Q: Which surface of the bacterial toxin CcdB does this 66-residue minibinder cover?
The target sequence is MGGGRGPALREVPAVLMRFDVHRVAGSDVTLALKVQSDFHDHLDTCVVVPLIPLARTKMKPALRLQPVFNVAGQPYMLATPALASVPVGDLGDRVGSLADQHSVIVDALDFLFQGF
The starting binder is SGRRRSDKELVRLAAALAKFNEKLRAQGIDPDSFIYAKGPVTEEDEKAFEKWLRDFFAFLKKERGT

Predicted starting complex, target first:
């Protein structure tokens, strides 16, 4: 795919698509959901929301704020209030995508923005 | 209906949260203690999380308005 122009034939960094789910450096259990879609900036950092395995969380999922998703066959809670900007280098392998759940994710983010 | 948040707004929210949490750390308070329980969740843990969230939203209103 792509136009075959320059970037594809040079050491182009891995593409980070919005709502991709990544492993996180230093954690065996928590994943990171990419919620930033910026394609044109220098990609030093990326806004993510942690996904915490439901079996490992001690909090009750809050309906709209902290929805639960299936990732690779296991349920995870989106810890929306833990939204953070992280160095791109802290994101490991892509393990899946929640792009098909974008409306639920966007609603949780909007709720956080407006929840006061 | 267009509840899309721009990347700039997401970055600003993340920065505001980081700034709020840095103020807590300067006071000797670990912000992760309000979000991540270290054991079974108690009623006091839930109250602390709710207070943290209210304080953050109040901080946001102060940062964006007068």
């Amino acid at each position: 795919m792509g136009g075959g122009r320059g970037p594809a034939l040079r050491e182009v960094p891995a593409v980070l698509m919005r709502f991709d789910v990544h492993r996180v450096a230093g954690s065996d259990v928590t994943l990171a959901l990419k919620v930033q879609s910026d394609f044109h900036d220098h990609l030093d950092t990326c806004v993510v929301v942690p996904l915490i395995p439901l079996a490992r969380t001690k909090m009750k999922p809050a309906l709209r704020l902290q929805p639960v998703f299936n990732v690779a066959g296991q349920p995870y809670m989106l810890a929306t209030p833990a939204l953070a900007s992280v160095p791109v280098g802290d994101l490991g392998d892509r393990v899946g995508s929640l792009a098909d759940q974008h409306s639920v994710i966007v609603d949780a983010l909007d709720f956080l923005f407006q929840g006061f | 209906s267009g509840r899309r948040r721009s990347d700039k707004e997401l970055v600003r929210l993340a920065a505001a949260l980081a700034k709020f949490n840095e103020k807590l750390r300067a006071q000797g308070i670990d912000p992760d203690s309000f979000i991540y329980a270290k054991g079974p969740v108690t009623e006091e843990d839930e109250k602390a999380f709710e207070k943290w969230l209210r304080d953050f939203f109040a901080f946001l209103k102060k940062e964006r308005g007068t």

A: It covers a largely nonpolar surface formed by the target's C-terminal helix and nearby strands, bordered by loops with polar and charged side chains. All structures and effects on binding here are computed, not measured. Each variant is built on the reference, the best design so far, and compared with it.

Q: What does p.Arg5Tyr do in the binder's N-terminal loop?

A: It comes out level in the prediction. Arginine forms a salt bridge with target Asp110 and rests against Phe113. Tyrosine hydrogen-bonds to Asp110 instead and adds target Leu109, apparently an even trade, so Arg5 stays.

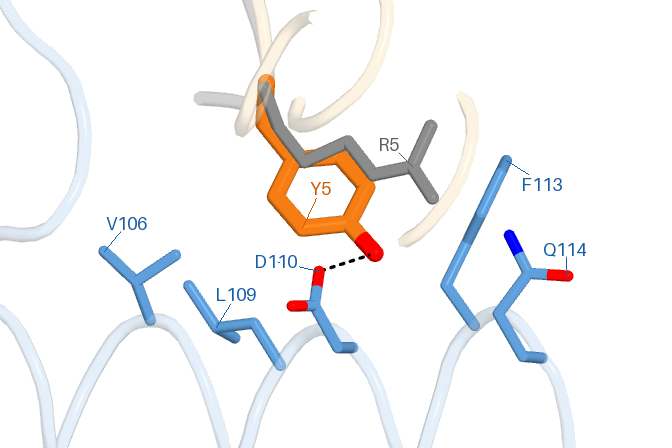
Substitution p.Arg5Tyr, with the old side chain gray, the new one orange, and target residues including Leu109, Asp110 and Phe113 blue. Dashes in these pictures mark polar contacts in a single prediction; a bond that most other predictions lack is treated as absent in the text.

Q: And p.Arg5Leu?

A: This is predicted to strengthen binding and becomes the reference. Leucine gives up the salt bridge and lies against target Leu109 and Phe113, while binder Leu10 also reaches Leu109. A compact aliphatic side chain seems to suit this hydrophobic patch.

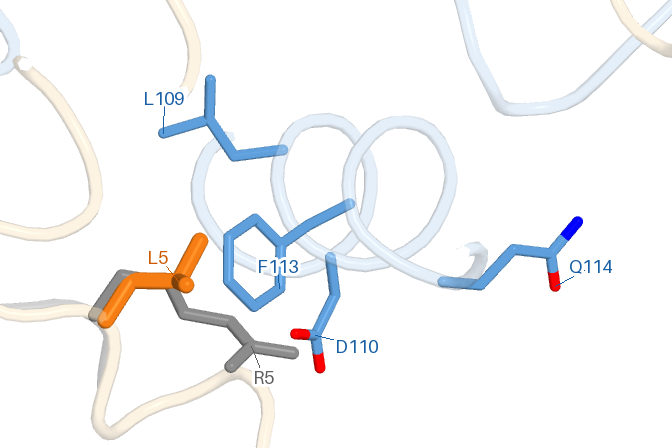
Substitution p.Arg5Leu beside target Leu109, Asp110 and Phe113.

Q: How does p.Leu13Trp fare in helix 1?

A: It comes out behind in the prediction. Leucine nestles among target Leu83, Leu112 and Phe113, whereas tryptophan keeps only Phe113. The indole is probably too large to settle between them.

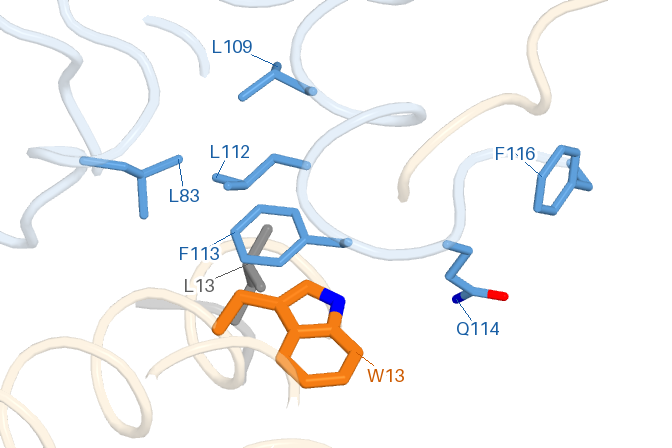
Substitution p.Leu13Trp with target Leu83, Leu112 and Phe113.

Q: What about p.Asp7Ala, in the same helix?

A: It is predicted to weaken binding. Aspartate hydrogen-bonds to target Ser37 and to the backbone of Ser37 and Asp38, while alanine only grazes Ser37. Those bonds seem to outweigh any repulsion between the two aspartates.

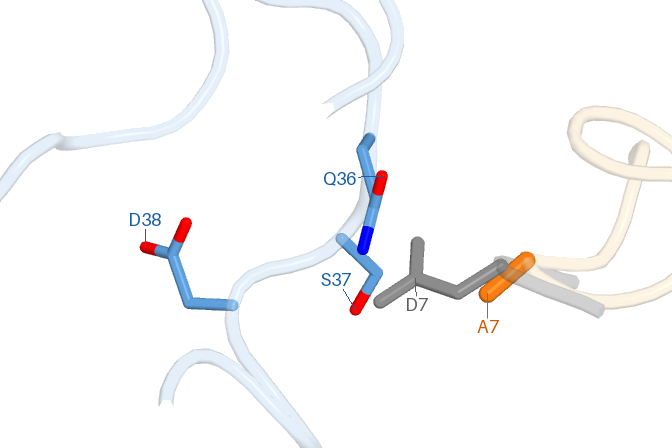
Substitution p.Asp7Ala near target Gln36, Ser37 and Asp38.

Q: What happens with p.Arg64Trp in helix 3?

A: Predicted binding is essentially unchanged, so Arg64 remains. Tryptophan turns a glancing contact with target Phe113 into a fuller one, without evident benefit.

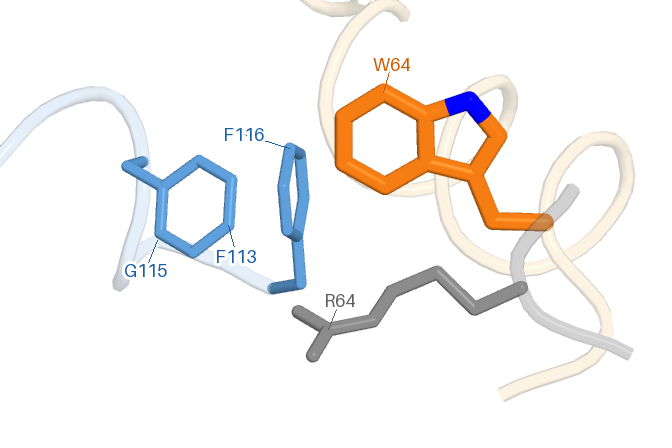
Substitution p.Arg64Trp with target Phe113, Gly115 and Phe116.

Q: And p.Leu10Trp, back in helix 1?

A: That variant comes out far behind in the prediction. Leucine sits against target Val35, Val47 and Leu109, but with tryptophan the binder cannot be placed reliably. Overcrowding is plausible, though there are no dependable contacts to show it.

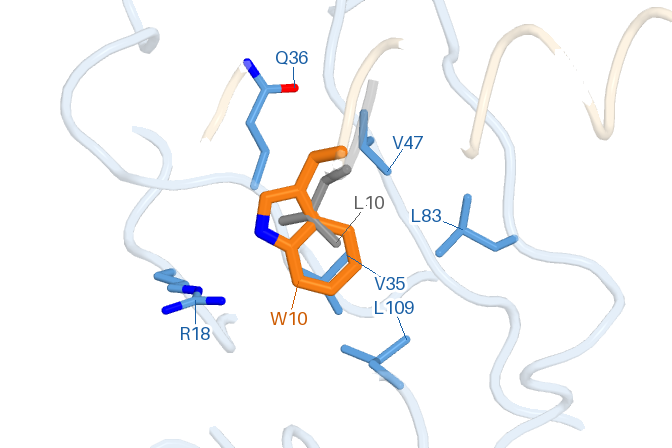
Substitution p.Leu10Trp among target Val35, Val47 and Leu109.

Q: How does p.Leu10Tyr compare with the reference?

A: It is predicted to weaken binding, so Leu10 stays. Tyrosine hydrogen-bonds to target Arg18 but loses Val35. Farther away, binder Val41 and Phe49 lose target Met59 and Pro81, respectively, suggesting that the larger ring shifts how the binder sits.

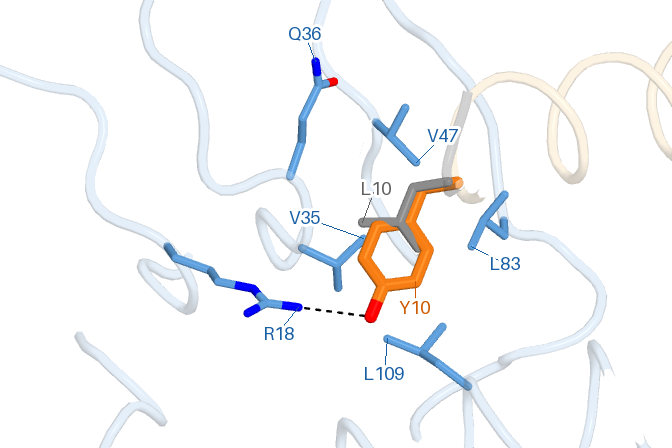
Substitution p.Leu10Tyr with target Arg18, Val35, Val47 and Leu109.

Q: What does p.Ile35Met do in helix 2?

A: It makes little predicted difference, and Ile35 is kept. Contact moves from target Ala82 to Ala79 and Pro81. The binder's Arg3 backbone gains a hydrogen bond to target Asp110 while binder Val41 loses target Met59, changes that may cancel.

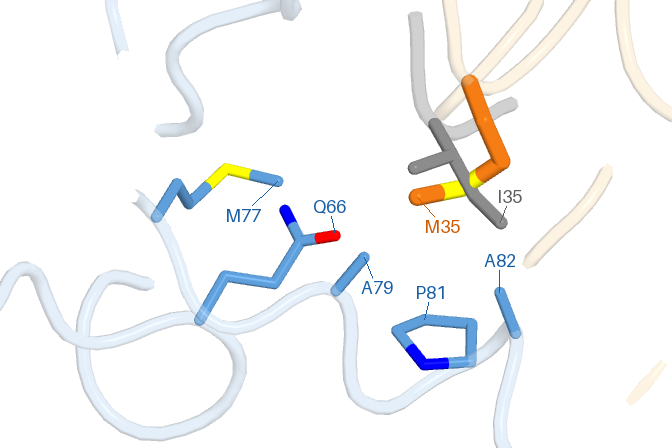
Substitution p.Ile35Met beside target Ala79, Pro81 and Ala82.

Q: What about p.Arg4Asp in the N-terminal loop?

A: It comes out ahead in the prediction and joins Leu5 in the reference. Arginine has no stable partner, whereas aspartate forms a salt bridge with target Arg18 and touches Val106. The binder's Arg3 backbone also hydrogen-bonds to target Asp110. Complementing the target's positive charge probably explains the gain.

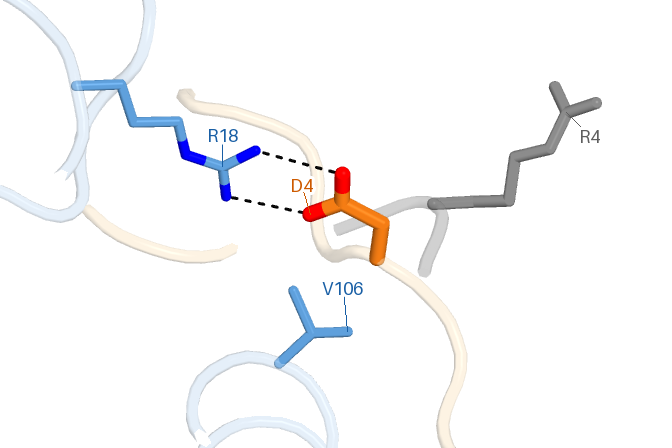
Substitution p.Arg4Asp with target Arg18 and Val106.

Q: And p.Leu17Val in helix 1?

A: The prediction is about even, leaving Leu17 in place. The shorter valine draws back from target Pro81 and Leu83, but binder Phe56 and Ala14 pick up those respective contacts, perhaps compensating.

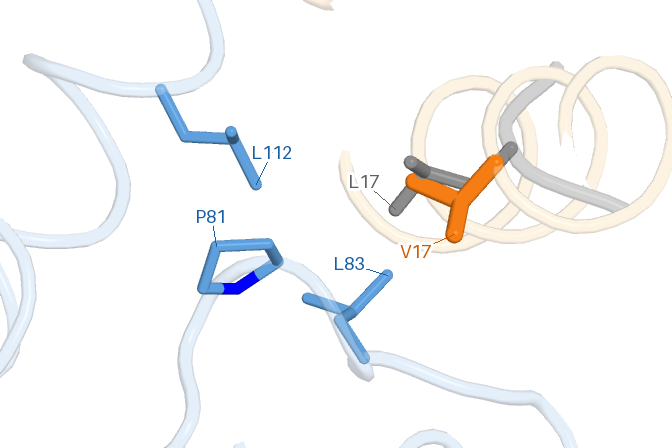
Substitution p.Leu17Val near target Pro81, Leu83 and Leu112.

Q: How does p.Ala14Met fare, one helical turn away?

A: It is predicted to weaken binding greatly. Alanine's methyl group lies against target Ala84, and methionine leaves the complex without a trustworthy arrangement. The helix probably approaches the target strand too closely for a long side chain.

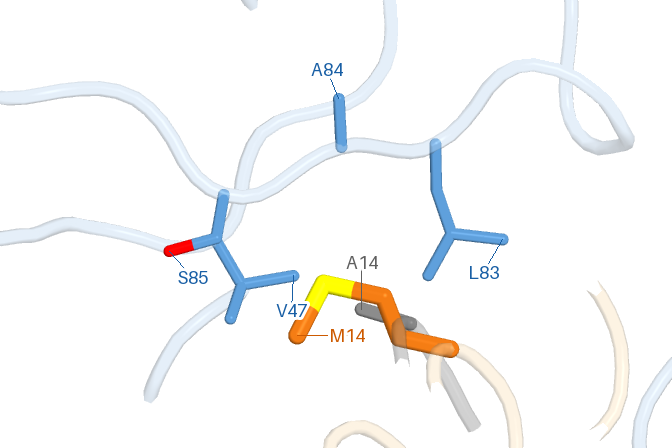
Substitution p.Ala14Met beside target Val47, Leu83 and Ala84.

Q: What does p.Val11Tyr do on that helix?

A: It roughly ties with the reference in the prediction and is not kept. Valine only skims target Gln36 and Val47. Tyrosine leans on both and on target Ser85, and hydrogen-bonds to Gln36 and Thr45. These added contacts leave the tie unexplained.

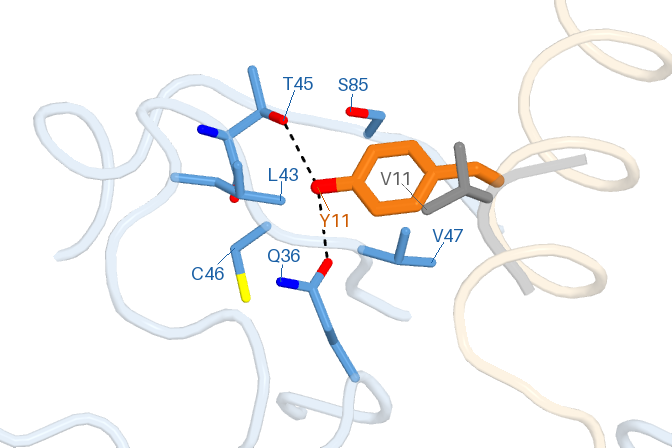
Substitution p.Val11Tyr with target Gln36, Thr45, Val47 and Ser85.

Q: And p.Gly39Tyr, in the loop before helix 3?

A: The prediction puts it far behind, with no reliable placement of the binder. Glycine has no lasting target contact, so contacts offer no explanation. The loop may need glycine's backbone freedom or lack room for a ring.

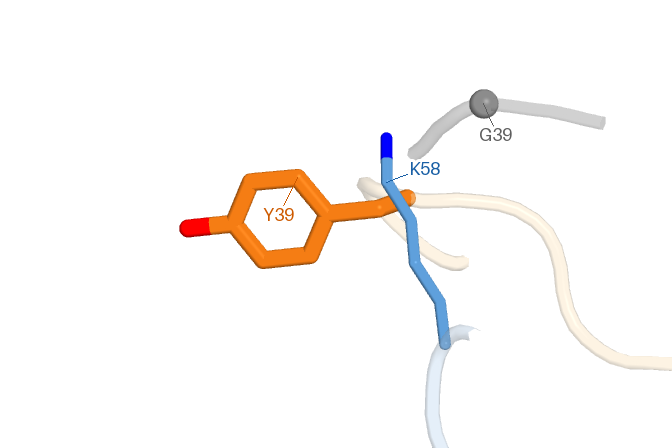
Substitution p.Gly39Tyr near target Lys58, with the variant superimposed on the reference's pose.

Q: What happens with p.Leu5Lys?

A: It is predicted to weaken binding. Lysine restores the salt bridge to target Asp110 and keeps Phe113 but loses Leu109, and binder Arg3, Leu17 and Arg64 also lose contacts. As with arginine, the charge pair seems worth less than leucine's nonpolar fit.

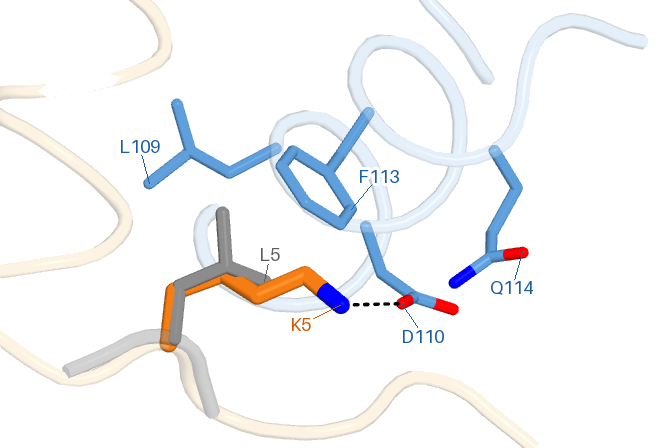
Substitution p.Leu5Lys beside target Leu109, Asp110 and Phe113.

Q: What about p.Phe49Val/p.Arg64Leu, both in helix 3?

A: The pair comes out ahead in the prediction, and both enter the reference. Phe49 only brushes target Leu65 and Gln66, whereas Val49 sits against target Lys58 and Met59. Leu64 stays against target Phe113 but loses arginine's hydrogen bond to its backbone.

Binder Ile35 and Trp52 also gain target Met59, and the Ile35 backbone hydrogen-bonds to target Thr57, while binder Leu53 loses target Leu65. A closer fit to the target loop around Met59 may be responsible, but neither substitution can be credited alone.

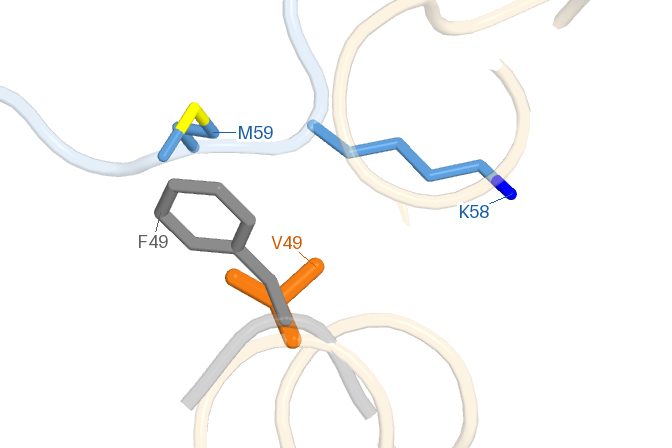
Substitution p.Phe49Val with target Lys58 and Met59, the old binder superimposed on the new pose.

Q: And p.Phe56Leu, also in helix 3?

A: It is predicted to strengthen binding and is carried forward. Phenylalanine rests on target Pro81 and Leu112, which leucine hardly reaches, so local contacts do not explain the gain. However, binder Ala37 now meets target Thr57, and binder Phe57 meets target Phe111. Less bulk may let other parts settle closer.

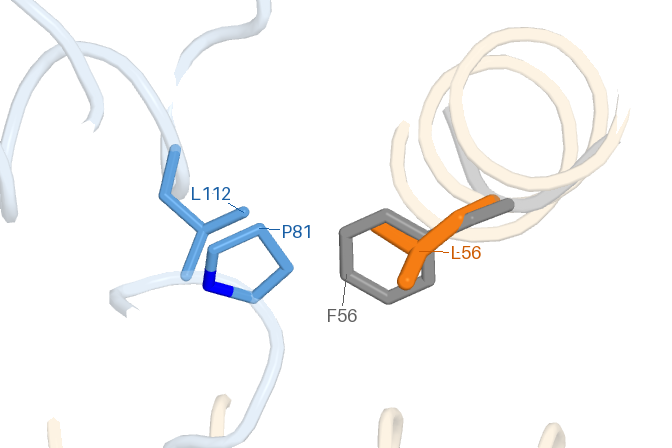
Substitution p.Phe56Leu near target Pro81 and Leu112.

Q: Which design is best overall?

A: The one carrying p.Arg4Asp/p.Arg5Leu/p.Phe49Val/p.Phe56Leu/p.Arg64Leu comes out far ahead of the start in the prediction, with a confidently modelled interface.
Its sequence is SGRDLSDKELVRLAAALAKFNEKLRAQGIDPDSFIYAKGPVTEEDEKAVEKWLRDLFAFLKKELGT

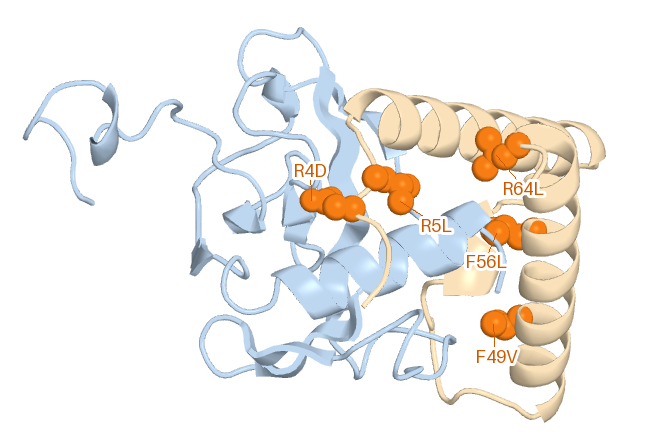
The whole final complex, with the target pale blue, the binder pale orange, and side chains differing from the start as orange spheres.

Q: What does this target want from a binder?

A: The predictions favor a close-fitting aliphatic core: leucines at binder positions 5, 10 and 13 covering target Val35, Val47, Leu83, Leu109, Leu112 and Phe113, with the binder's small Ala14 against target Ala84. Beside that core they favor aspartates, at position 4 to pair with target Arg18 and at position 7 to hydrogen-bond with target Ser37.

In helix 3 they favor leucine at 56, and valine at 49 together with leucine at 64. In that design the binder's central segment makes backbone hydrogen bonds with target Arg56 to Lys58, while binder Asp45 and Glu46 form salt bridges with target Lys58 and Lys60.

They disfavor large aromatic rings at binder positions 10 and 13, methionine at 14, tyrosine in place of Gly39, alanine at 7 and a positive charge at 5. Extra contacts alone, as with tyrosine at 11, need not improve predicted binding.